Supplementary Note: Sequence changes in a nanobody against the flagellar chaperone FliS

The nanobody covers a helical face of its target, where a greasy groove runs beside a patch of charged and polar side chains. The target is the flagellar secretion chaperone FliS from Eubacteriales, a protein that binds flagellin before its export. No laboratory measurements enter this note: the structures and the binding outcomes are all computed.

Target sequence, FliS: MIAKDPYKSYQQNAVLSAAPEELTTMLYQRLVKDLKLARESVEKKDIEAAHRCITHAQDIIAHLLDTLDTSYEVGQNLQLMYDYMNRRLVEANIKKDPEILREIAGYAAELRDTWVQAVKQVKTGVAAGS

Starting nanobody sequence: QVQLQESGGGLVQAGGSLRLSCAASGSSGVIDRMGWYRQAPGKQRELVAAITNGGSTKYANSVKGRFTISRDNAANTVYLQMNSLKPEDTAVYYCNVKELSPSLVLTDYWGQGTQVTVSS

This is the structural model for those sequences.
């Protein structure tokens, strides 16, 4: 057995064994990370790294949008948010604008936190309301 | 590399039924989204139906109530039950699968397509 990075192996096992709601949490976490790294890359003028991070963030958002149920109001509001984030990220990638990246990272973190709380409420059975 | 095996197309009279299947093999990650798109001659490819790993479904309005998508997660196989078929359902149907790698990279895979022809 060749020595492997045990941190990377642990992360890969988590993805392969994750329930669907846990995969969504991991995608939000990665979205926030990508946007932070994109902003840092823009600031240090690493244009290739910024582009990779922004495009992967867009891939994640597109996937979340594809799997979204818009038959009720929360889903419709999320669709509007994802559409906005995508349009702003196109602009951020063209202009290499770190302020747009900061804005969208903030929204991504808020979405992550909201999702984590919703999953926690379902798993614990606590009737705390939304 | 994900490989897709499509089956189930053919010629059917209006009002009839067909069942499409698409088996995905060779994934090193999670097959997160599976579905079907179709393209009629002279038209753009359009989503017909999709289903996530968790079972959430989407349908085009033109097929809602007539088509049912389902999946077998153990076999990584998606099915499209097409009932009450109409001539306007005539198209090449393409299986689409989205793999999420262990590194959280998303990749789309497409089948070669299967012809569905609905005659009057």
């Amino acid at each position: 057995m060749i020595a492997k990075d045990p941190y990377k192996s642990y992360q890969q096992n988590a993805v392969l064994s994750a329930a669907p709601e846990e995969l969504t949490t991991m995608l939000y976490q990665r979205l926030v990370k990508d946007l932070k790294l994109a902003r840092e890359s823009v600031e240090k003028k690493d244009i290739e790294a910024a582009h990779r991070c922004i495009t992967h963030a867009q891939d994640i958002i597109a996937h979340l949008l594809d799997t979204l149920d818009t038959s009720y109001e929360v889903g419709q509001n999320l669709q509007l948010m994802y559409d906005y984030m995508n349009r702003r990220l196109v602009e951020a990638n063209i202009k290499k604008d770190p302020e747009i990246l900061r804005e969208i990272a903030g929204y991504a973190a808020e979405l992550r936190d909201t999702w984590v709380q919703a999953v926690k409420q379902v798993k614990t059975g606590v009737a705390a309301g939304s | 590399q994900v490989q897709l095996q499509e089956s189930g197309g053919g010629l059917v009279q209006a009002g009839g039924s067909l069942r499409l299947s698409c088996a995905a093999s060779g994934s090193s990650g999670v097959i997160d989204r599976m579905g079907w798109y179709r393209q009629a001659p002279g038209k753009q490819r359009e989503l017909v139906a999709a289903i996530t790993n968790g079972g959430s479904t989407k349908y085009a309005n033109s097929v809602k109530g007539r088509f049912t998508i389902s999946r077998d997660n153990a076999a990584n196989t998606v099915y499209l039950q097409m009932n009450s078929l109409k001539p306007e359902d005539t198209a090449v149907y393409y299986c689409n699968v989205k793999e999420l790698s262990p590194s959280l990279v998303l990749t789309d895979y497409w089948g070669q397509g299967t012809q569905v022809t609905v005659s009057s």

Residues are numbered sequentially along each chain. In the starting model, binder L104, in CDR3, packs against target V15, M26 and R30, while binder L100 and P102 cover target L27 and target Q12 and L16. Binder V30, in CDR1, sits on target V15. On the polar side, binder K98 forms a salt bridge with target D66, binder K58 hydrogen-bonds to the backbone of the same residue, and binder D32 hydrogen-bonds to target H63. Each step below is compared with the parent sequence, the best design so far.

Step 1. The substitutions are D32N in CDR1 and N53R in CDR2. In the starting sequence, D32 packs on and hydrogen-bonds to target H63, whereas N53 only grazes target P20 and L23. The pair is predicted to bind better, and both changes enter the parent sequence. N32 keeps the contacts with H63, and R53 gains a hydrogen bond to the backbone of target A18. The longer, polar arginine probably reaches a partner that asparagine misses, but the two effects are not separated.

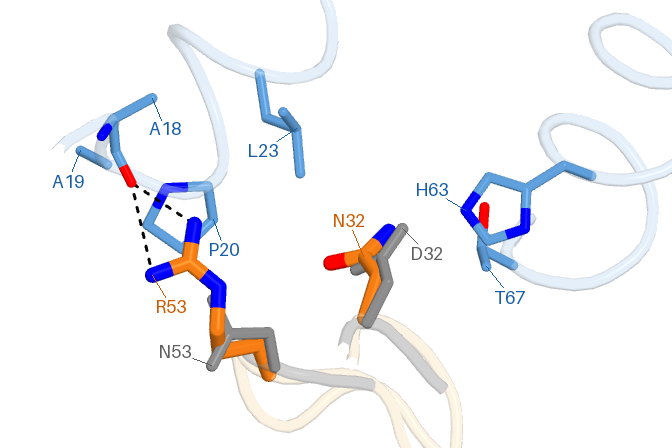
Substitutions D32N and N53R near target A18, P20, L23 and H63, with the old side chains gray, the new ones orange and the target's residues blue. Dashes in these pictures mark polar contacts in a single prediction; only those that persist from model to model count as bonds in the text.

Step 2. V30K changes a CDR1 valine that packs on target V15 and L16. The substituted nanobody is far less likely to bind, by the model, and the parent sequence stands. No reliable placement emerges, so the new contacts cannot be read. A plausible reason is that lysine brings a positive charge to a spot where valine meets nonpolar side chains.

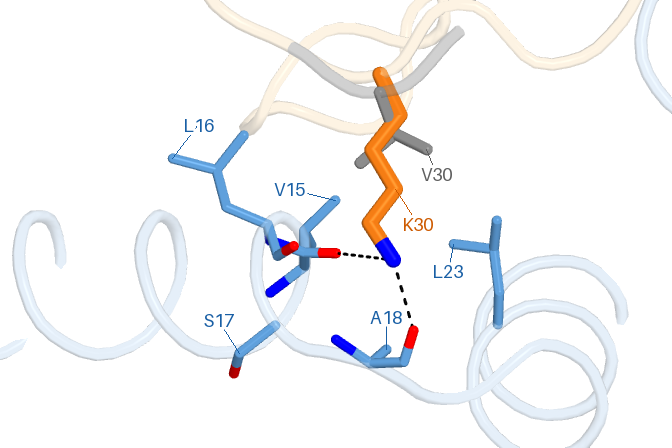
Substitution V30K near target V15, L16 and L23.

Step 3. G29E and L104V are made together. G29, in CDR1, lies at the edge of target L16; L104 packs on target V15, M26 and R30, and its backbone hydrogen-bonds to target H56. The double substitution is computed to be strongly unfavorable and is not kept. The model gives no dependable pose. Valine is smaller than leucine and may fill the groove less well, but the added glutamate could equally be to blame.

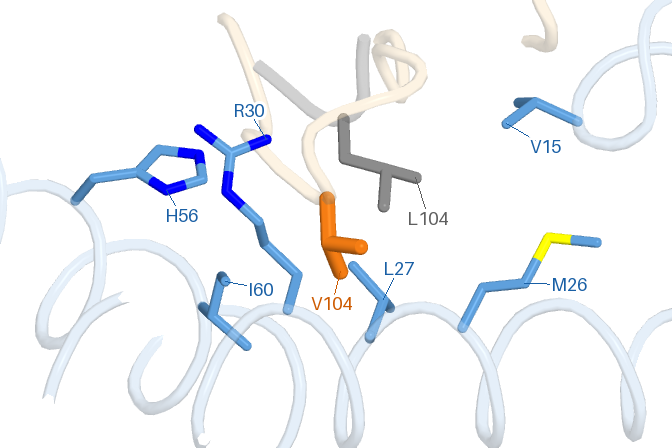
Substitution L104V, laid onto the parent pose, near target V15, M26, R30 and H56.

Step 4. S101V and L104D both fall in CDR3. S101 makes only slight contact with target V15, while L104 holds the same groove contacts as before. The modelled interface deteriorates severely, and the parent sequence is unchanged. Again the binder cannot be placed with confidence. An aspartate among nonpolar side chains is a likely problem, though S101V is not tested separately.

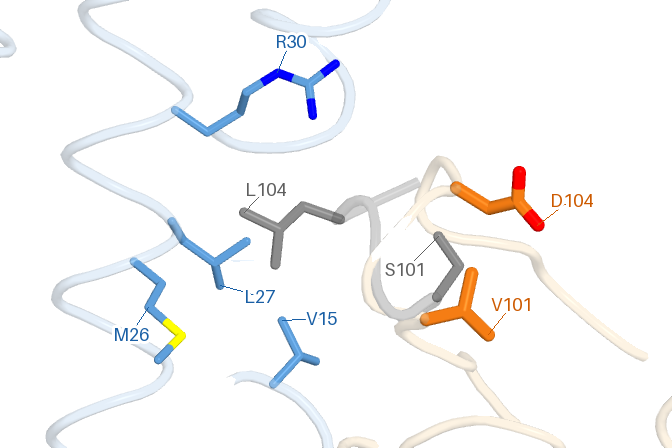
Substitutions S101V and L104D, laid onto the parent pose, near target V15, M26, L27 and R30.

Step 5. R33D reverses the charge of a CDR1 residue that packs on target D66 and T67. It is predicted to bind far worse, so R33 remains. No trustworthy arrangement is available to show what D33 touches. Repulsion between the new aspartate and target D66, both negatively charged, is a reasonable inference.

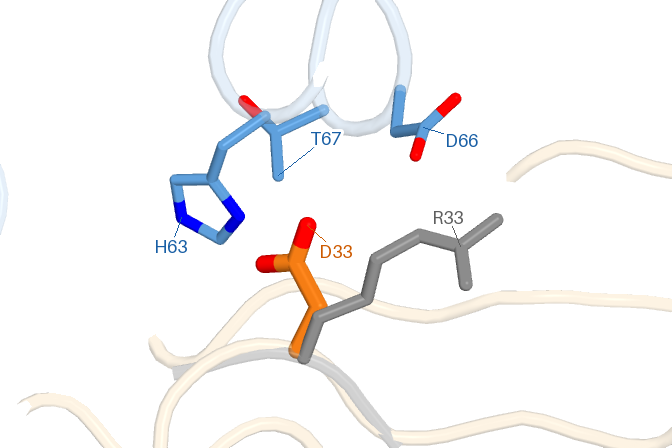
Substitution R33D, laid onto the parent pose, near target H63, D66 and T67.

Step 6. K58E in CDR2 is combined with P102F in CDR3. K58 hydrogen-bonds to the backbone of target L65 and D66; P102 lies loosely against target V15. By the model, this version is much less likely to bind, and neither change is retained. The new contacts are unresolved. Glutamate puts a negative charge near target D66, which may contribute, but the pair leaves the share of each change open.

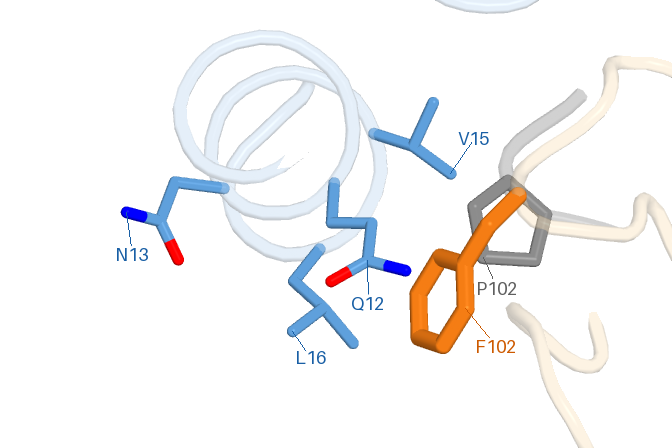
Substitution P102F near target Q12, V15 and L16.

Step 7. L100I exchanges one nonpolar CDR3 side chain for another of the same size but different shape. L100 packs on target L23 and L27. The modelled interface improves, and I100 joins the parent sequence. I100 packs on target L23 and H63, and P102 now reaches target L16. Yet the salt bridge from K98 to target D66 is no longer seen, nor is one of K58's hydrogen bonds, so the contacts do not clearly explain the gain.

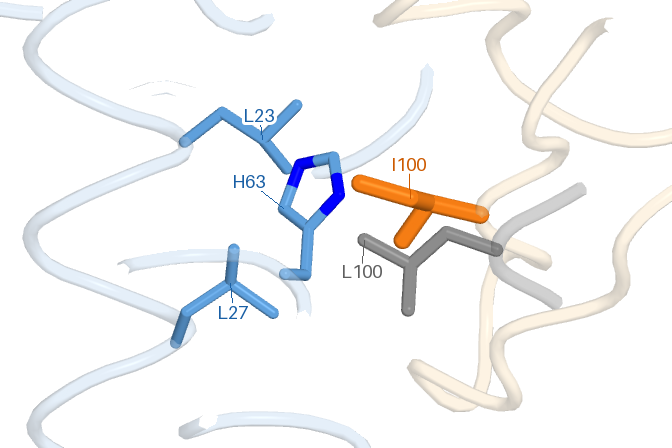
Substitution L100I near target L23, L27 and H63.

Step 8. R33Y returns to the CDR1 position facing the polar patch, where R33 now packs on target T67. The change is computed to be favorable, and Y33 is carried forward. Y33 packs on both target D66 and T67, the salt bridge between K98 and target D66 reappears, and K58 regains its hydrogen bond to the backbone of target L65. Removing the positive charge of R33 may leave D66 freer to pair with K98, while the aromatic ring still provides packing.

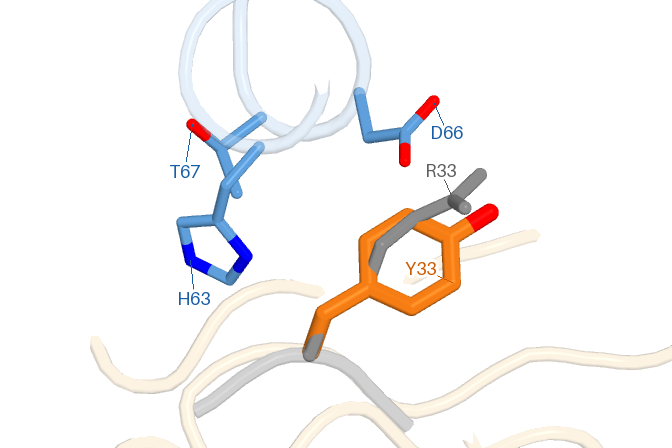
Substitution R33Y near target H63, D66 and T67.

Step 9. K98A shortens the CDR3 lysine that packs on target D66 and forms a salt bridge with it. The result is predicted to bind far worse, and K98 stays. The binder shifts on the target, leaving A98 with only slight contact to target H63; K58 and L106 also lose contacts. Alanine has no charge to offer D66, which probably accounts for much of the loss.

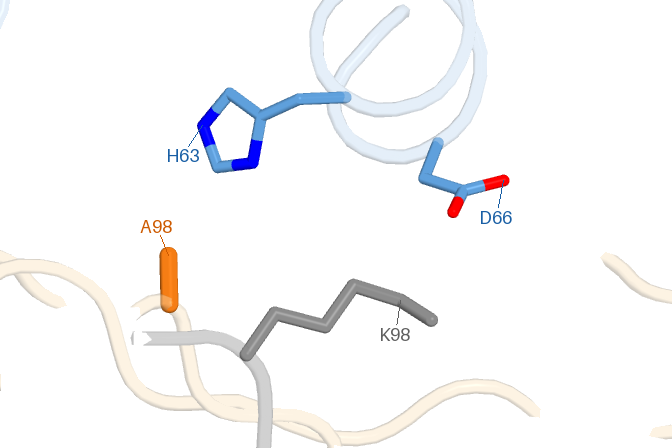
Substitution K98A near target H63 and D66.

Step 10. K98D puts a negative charge where the same lysine pairs with target D66. The computed effect is heavily unfavorable, and the parent sequence is kept. No settled pose is found. Like charges facing each other would be expected to repel, in place of the attraction that lysine supplies.

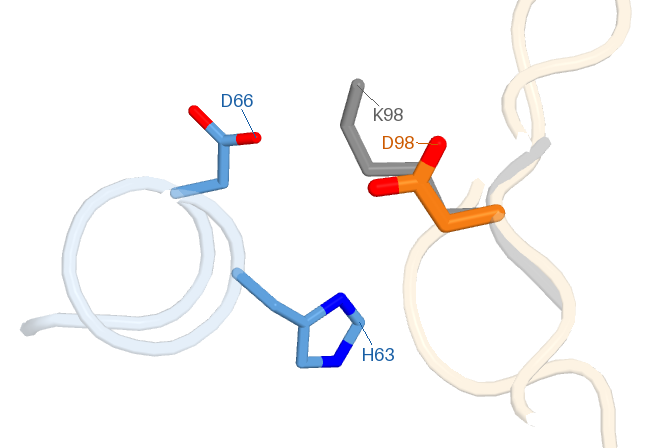
Substitution K98D, laid onto the parent pose, near target H63 and D66.

Step 11. T52Y in CDR2 and P102A in CDR3 are introduced together. T52 packs on target T67, and P102 packs on target Q12 and L16. The pair is less likely to bind, by the model, and is set aside. Y52 nevertheless adds packing on target P20 and a hydrogen bond to target T24, while A102 holds both of its predecessor's contacts. The contacts therefore do not explain the decline, and neither substitution can be singled out.

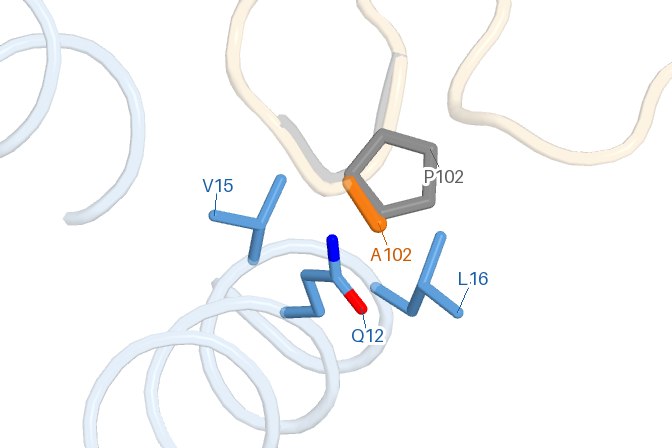
Substitution P102A near target Q12, V15 and L16.

Step 12. L104G removes the side chain that packs on target V15 and R30 from a residue whose backbone hydrogen-bonds to target H56. The modelled interface deteriorates sharply, so L104 is retained. G104 only skims target L27, R30 and H56, and its backbone hydrogen bond is gone, although the backbone of L106 picks up one to H56. Glycine, lacking a side chain, probably leaves the groove poorly filled.

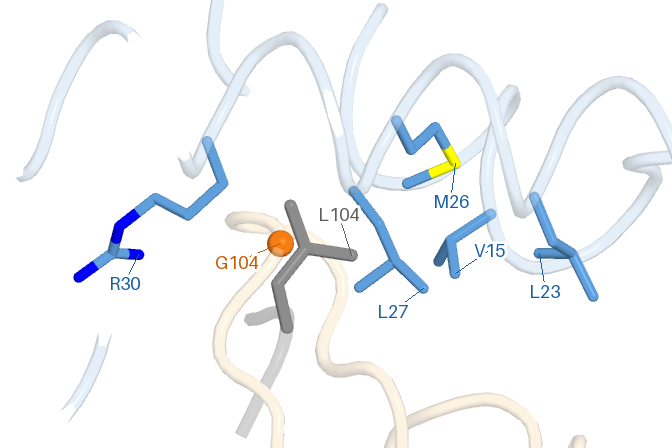
Substitution L104G near target V15, M26, L27 and R30.

Step 13. Y33S and K98Y alter two neighbors on the polar patch. Y33 packs on target D66 and T67; K98 holds its salt bridge with D66. Together they are predicted to bind far worse, and both are dropped. S33 hydrogen-bonds to target H63, Y98 packs on H63, and binder Y37 hydrogen-bonds to D66, but K58 loses hydrogen bonds to the backbone of D66 and L68. Tyrosine cannot replace lysine's positive charge, a likely part of the loss, though Y33S may also contribute.

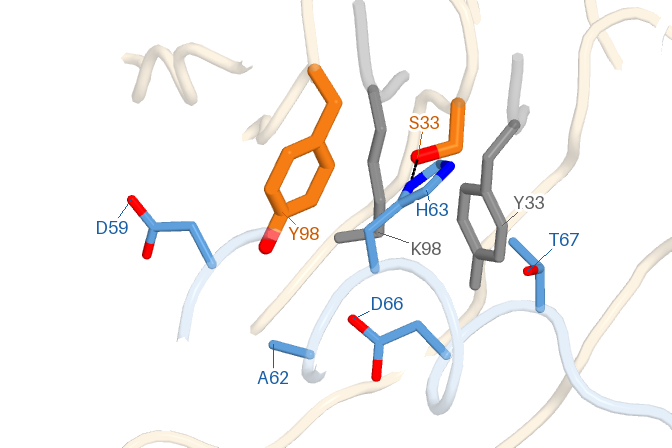
Substitutions Y33S and K98Y near target H63, D66 and T67.

Step 14. L104H places a more polar ring at the CDR3 position that packs on target V15 and R30. This version is far less likely to bind, by the model, and leucine remains. The calculation yields no firm placement for H104. Histidine's polarity probably suits this largely nonpolar pocket poorly.

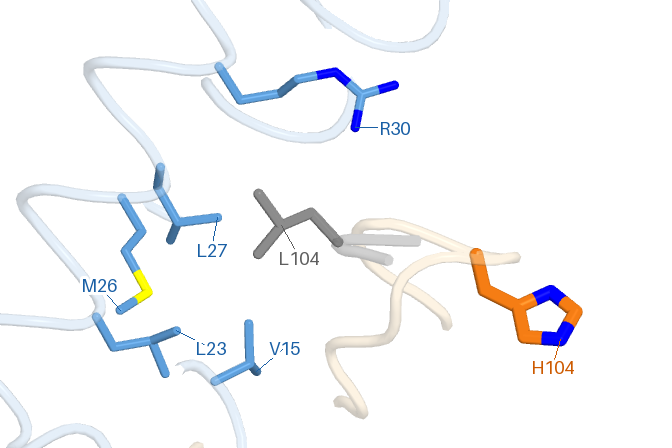
Substitution L104H, laid onto the parent pose, near target V15, M26, L27 and R30.

Step 15. S103Y enlarges a CDR3 residue whose backbone hydrogen-bonds to target R30. Predicted binding is about the same, and the parent sequence keeps S103. Y103 makes the same backbone hydrogen bond and no other listed contact. Since the backbone makes this bond, the side chain may matter little here.

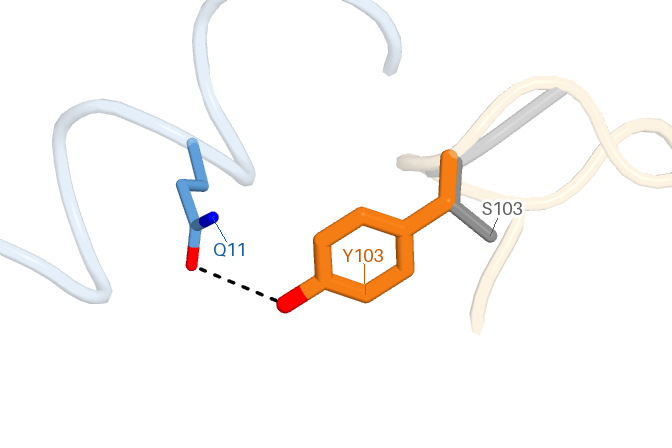
Substitution S103Y near target Q11.

Step 16. P102Q replaces the proline that packs on target Q12 and L16. The model finds essentially no change in binding, and P102 is kept. Q102 still packs on L16 but no longer on Q12. Keeping the L16 contact may be enough to offset the lost one.

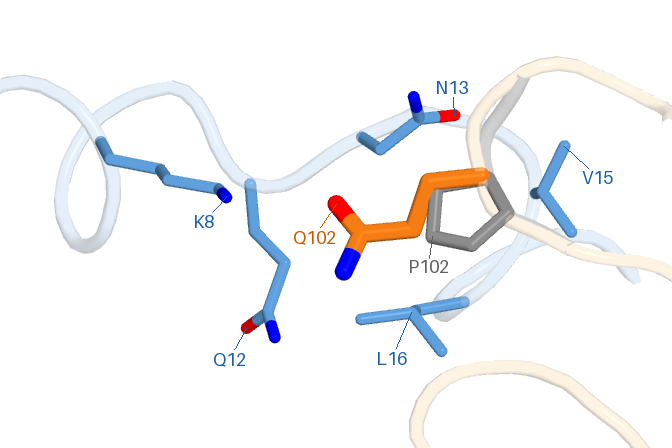
Substitution P102Q near target Q12, V15 and L16.

Step 17. S56N changes a CDR2 residue at the rim, where S56 brushes target D69. It is computed to be neither favorable nor unfavorable to any clear degree, and S56 stays. N56 forms no steady contact with the target, consistent with a position that contributes little.

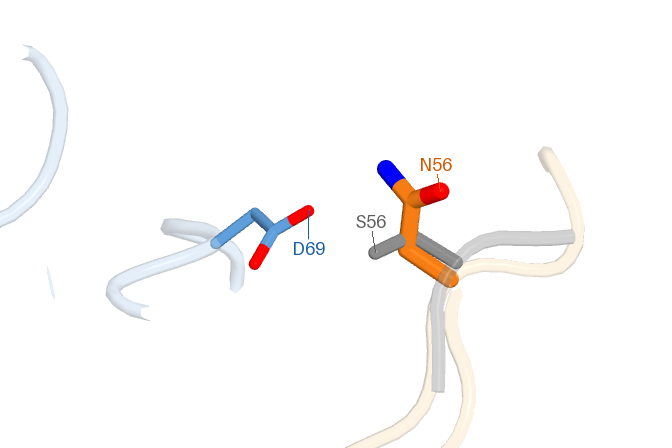
Substitution S56N near target D69.

The best design is the parent sequence reached at step 8, carrying D32N, N53R, L100I and R33Y. It is predicted to bind far better than the starting nanobody, with a confidently modelled interface.

Final nanobody sequence: QVQLQESGGGLVQAGGSLRLSCAASGSSGVINYMGWYRQAPGKQRELVAAITRGGSTKYANSVKGRFTISRDNAANTVYLQMNSLKPEDTAVYYCNVKEISPSLVLTDYWGQGTQVTVSS

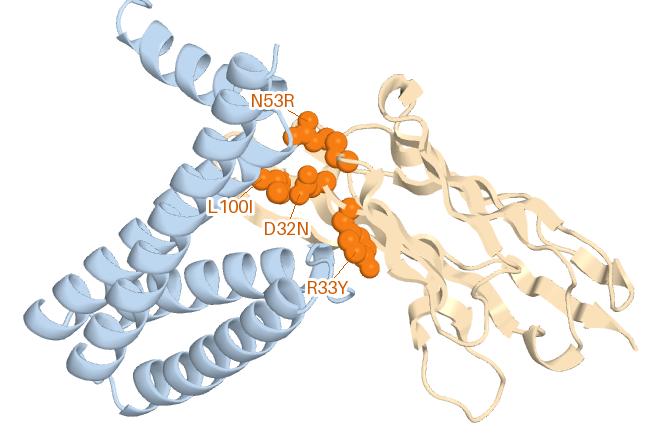
The whole final complex, with the target pale blue, the binder pale orange and the side chains that differ from the start shown as orange spheres.

For this face of FliS, the predictions favor a binder that joins a nonpolar CDR3 anchor to a positively charged contact. At position 104 they favor leucine, against target V15 and R30: glycine and histidine each fail alone, and valine and aspartate fail in pairs. Position 100 favors isoleucine over leucine near target L23, L27 and H63, for reasons the contacts leave unclear. Position 30 appears to need a nonpolar side chain beside target V15 and L16, with lysine strongly disfavored.

Around target D66, the predictions favor lysine at 98; losing its charge is costly, and reversing it is too. Position 33 favors tyrosine over arginine and disfavors aspartate, while serine is tried only alongside the loss of K98. Lysine at 58 supplies hydrogen bonds to the target's backbone, and its replacement by glutamate fares badly only in a pair. N32 and R53 are favored together, not proven separately.

Positions 103 and 56 tolerate the single changes tried. Position 102 accepts glutamine, but its phenylalanine and alanine versions remain confounded by their partners. Above all, the predictions advise against negative charge facing D66 and against polar or undersized side chains in the groove that L104 fills.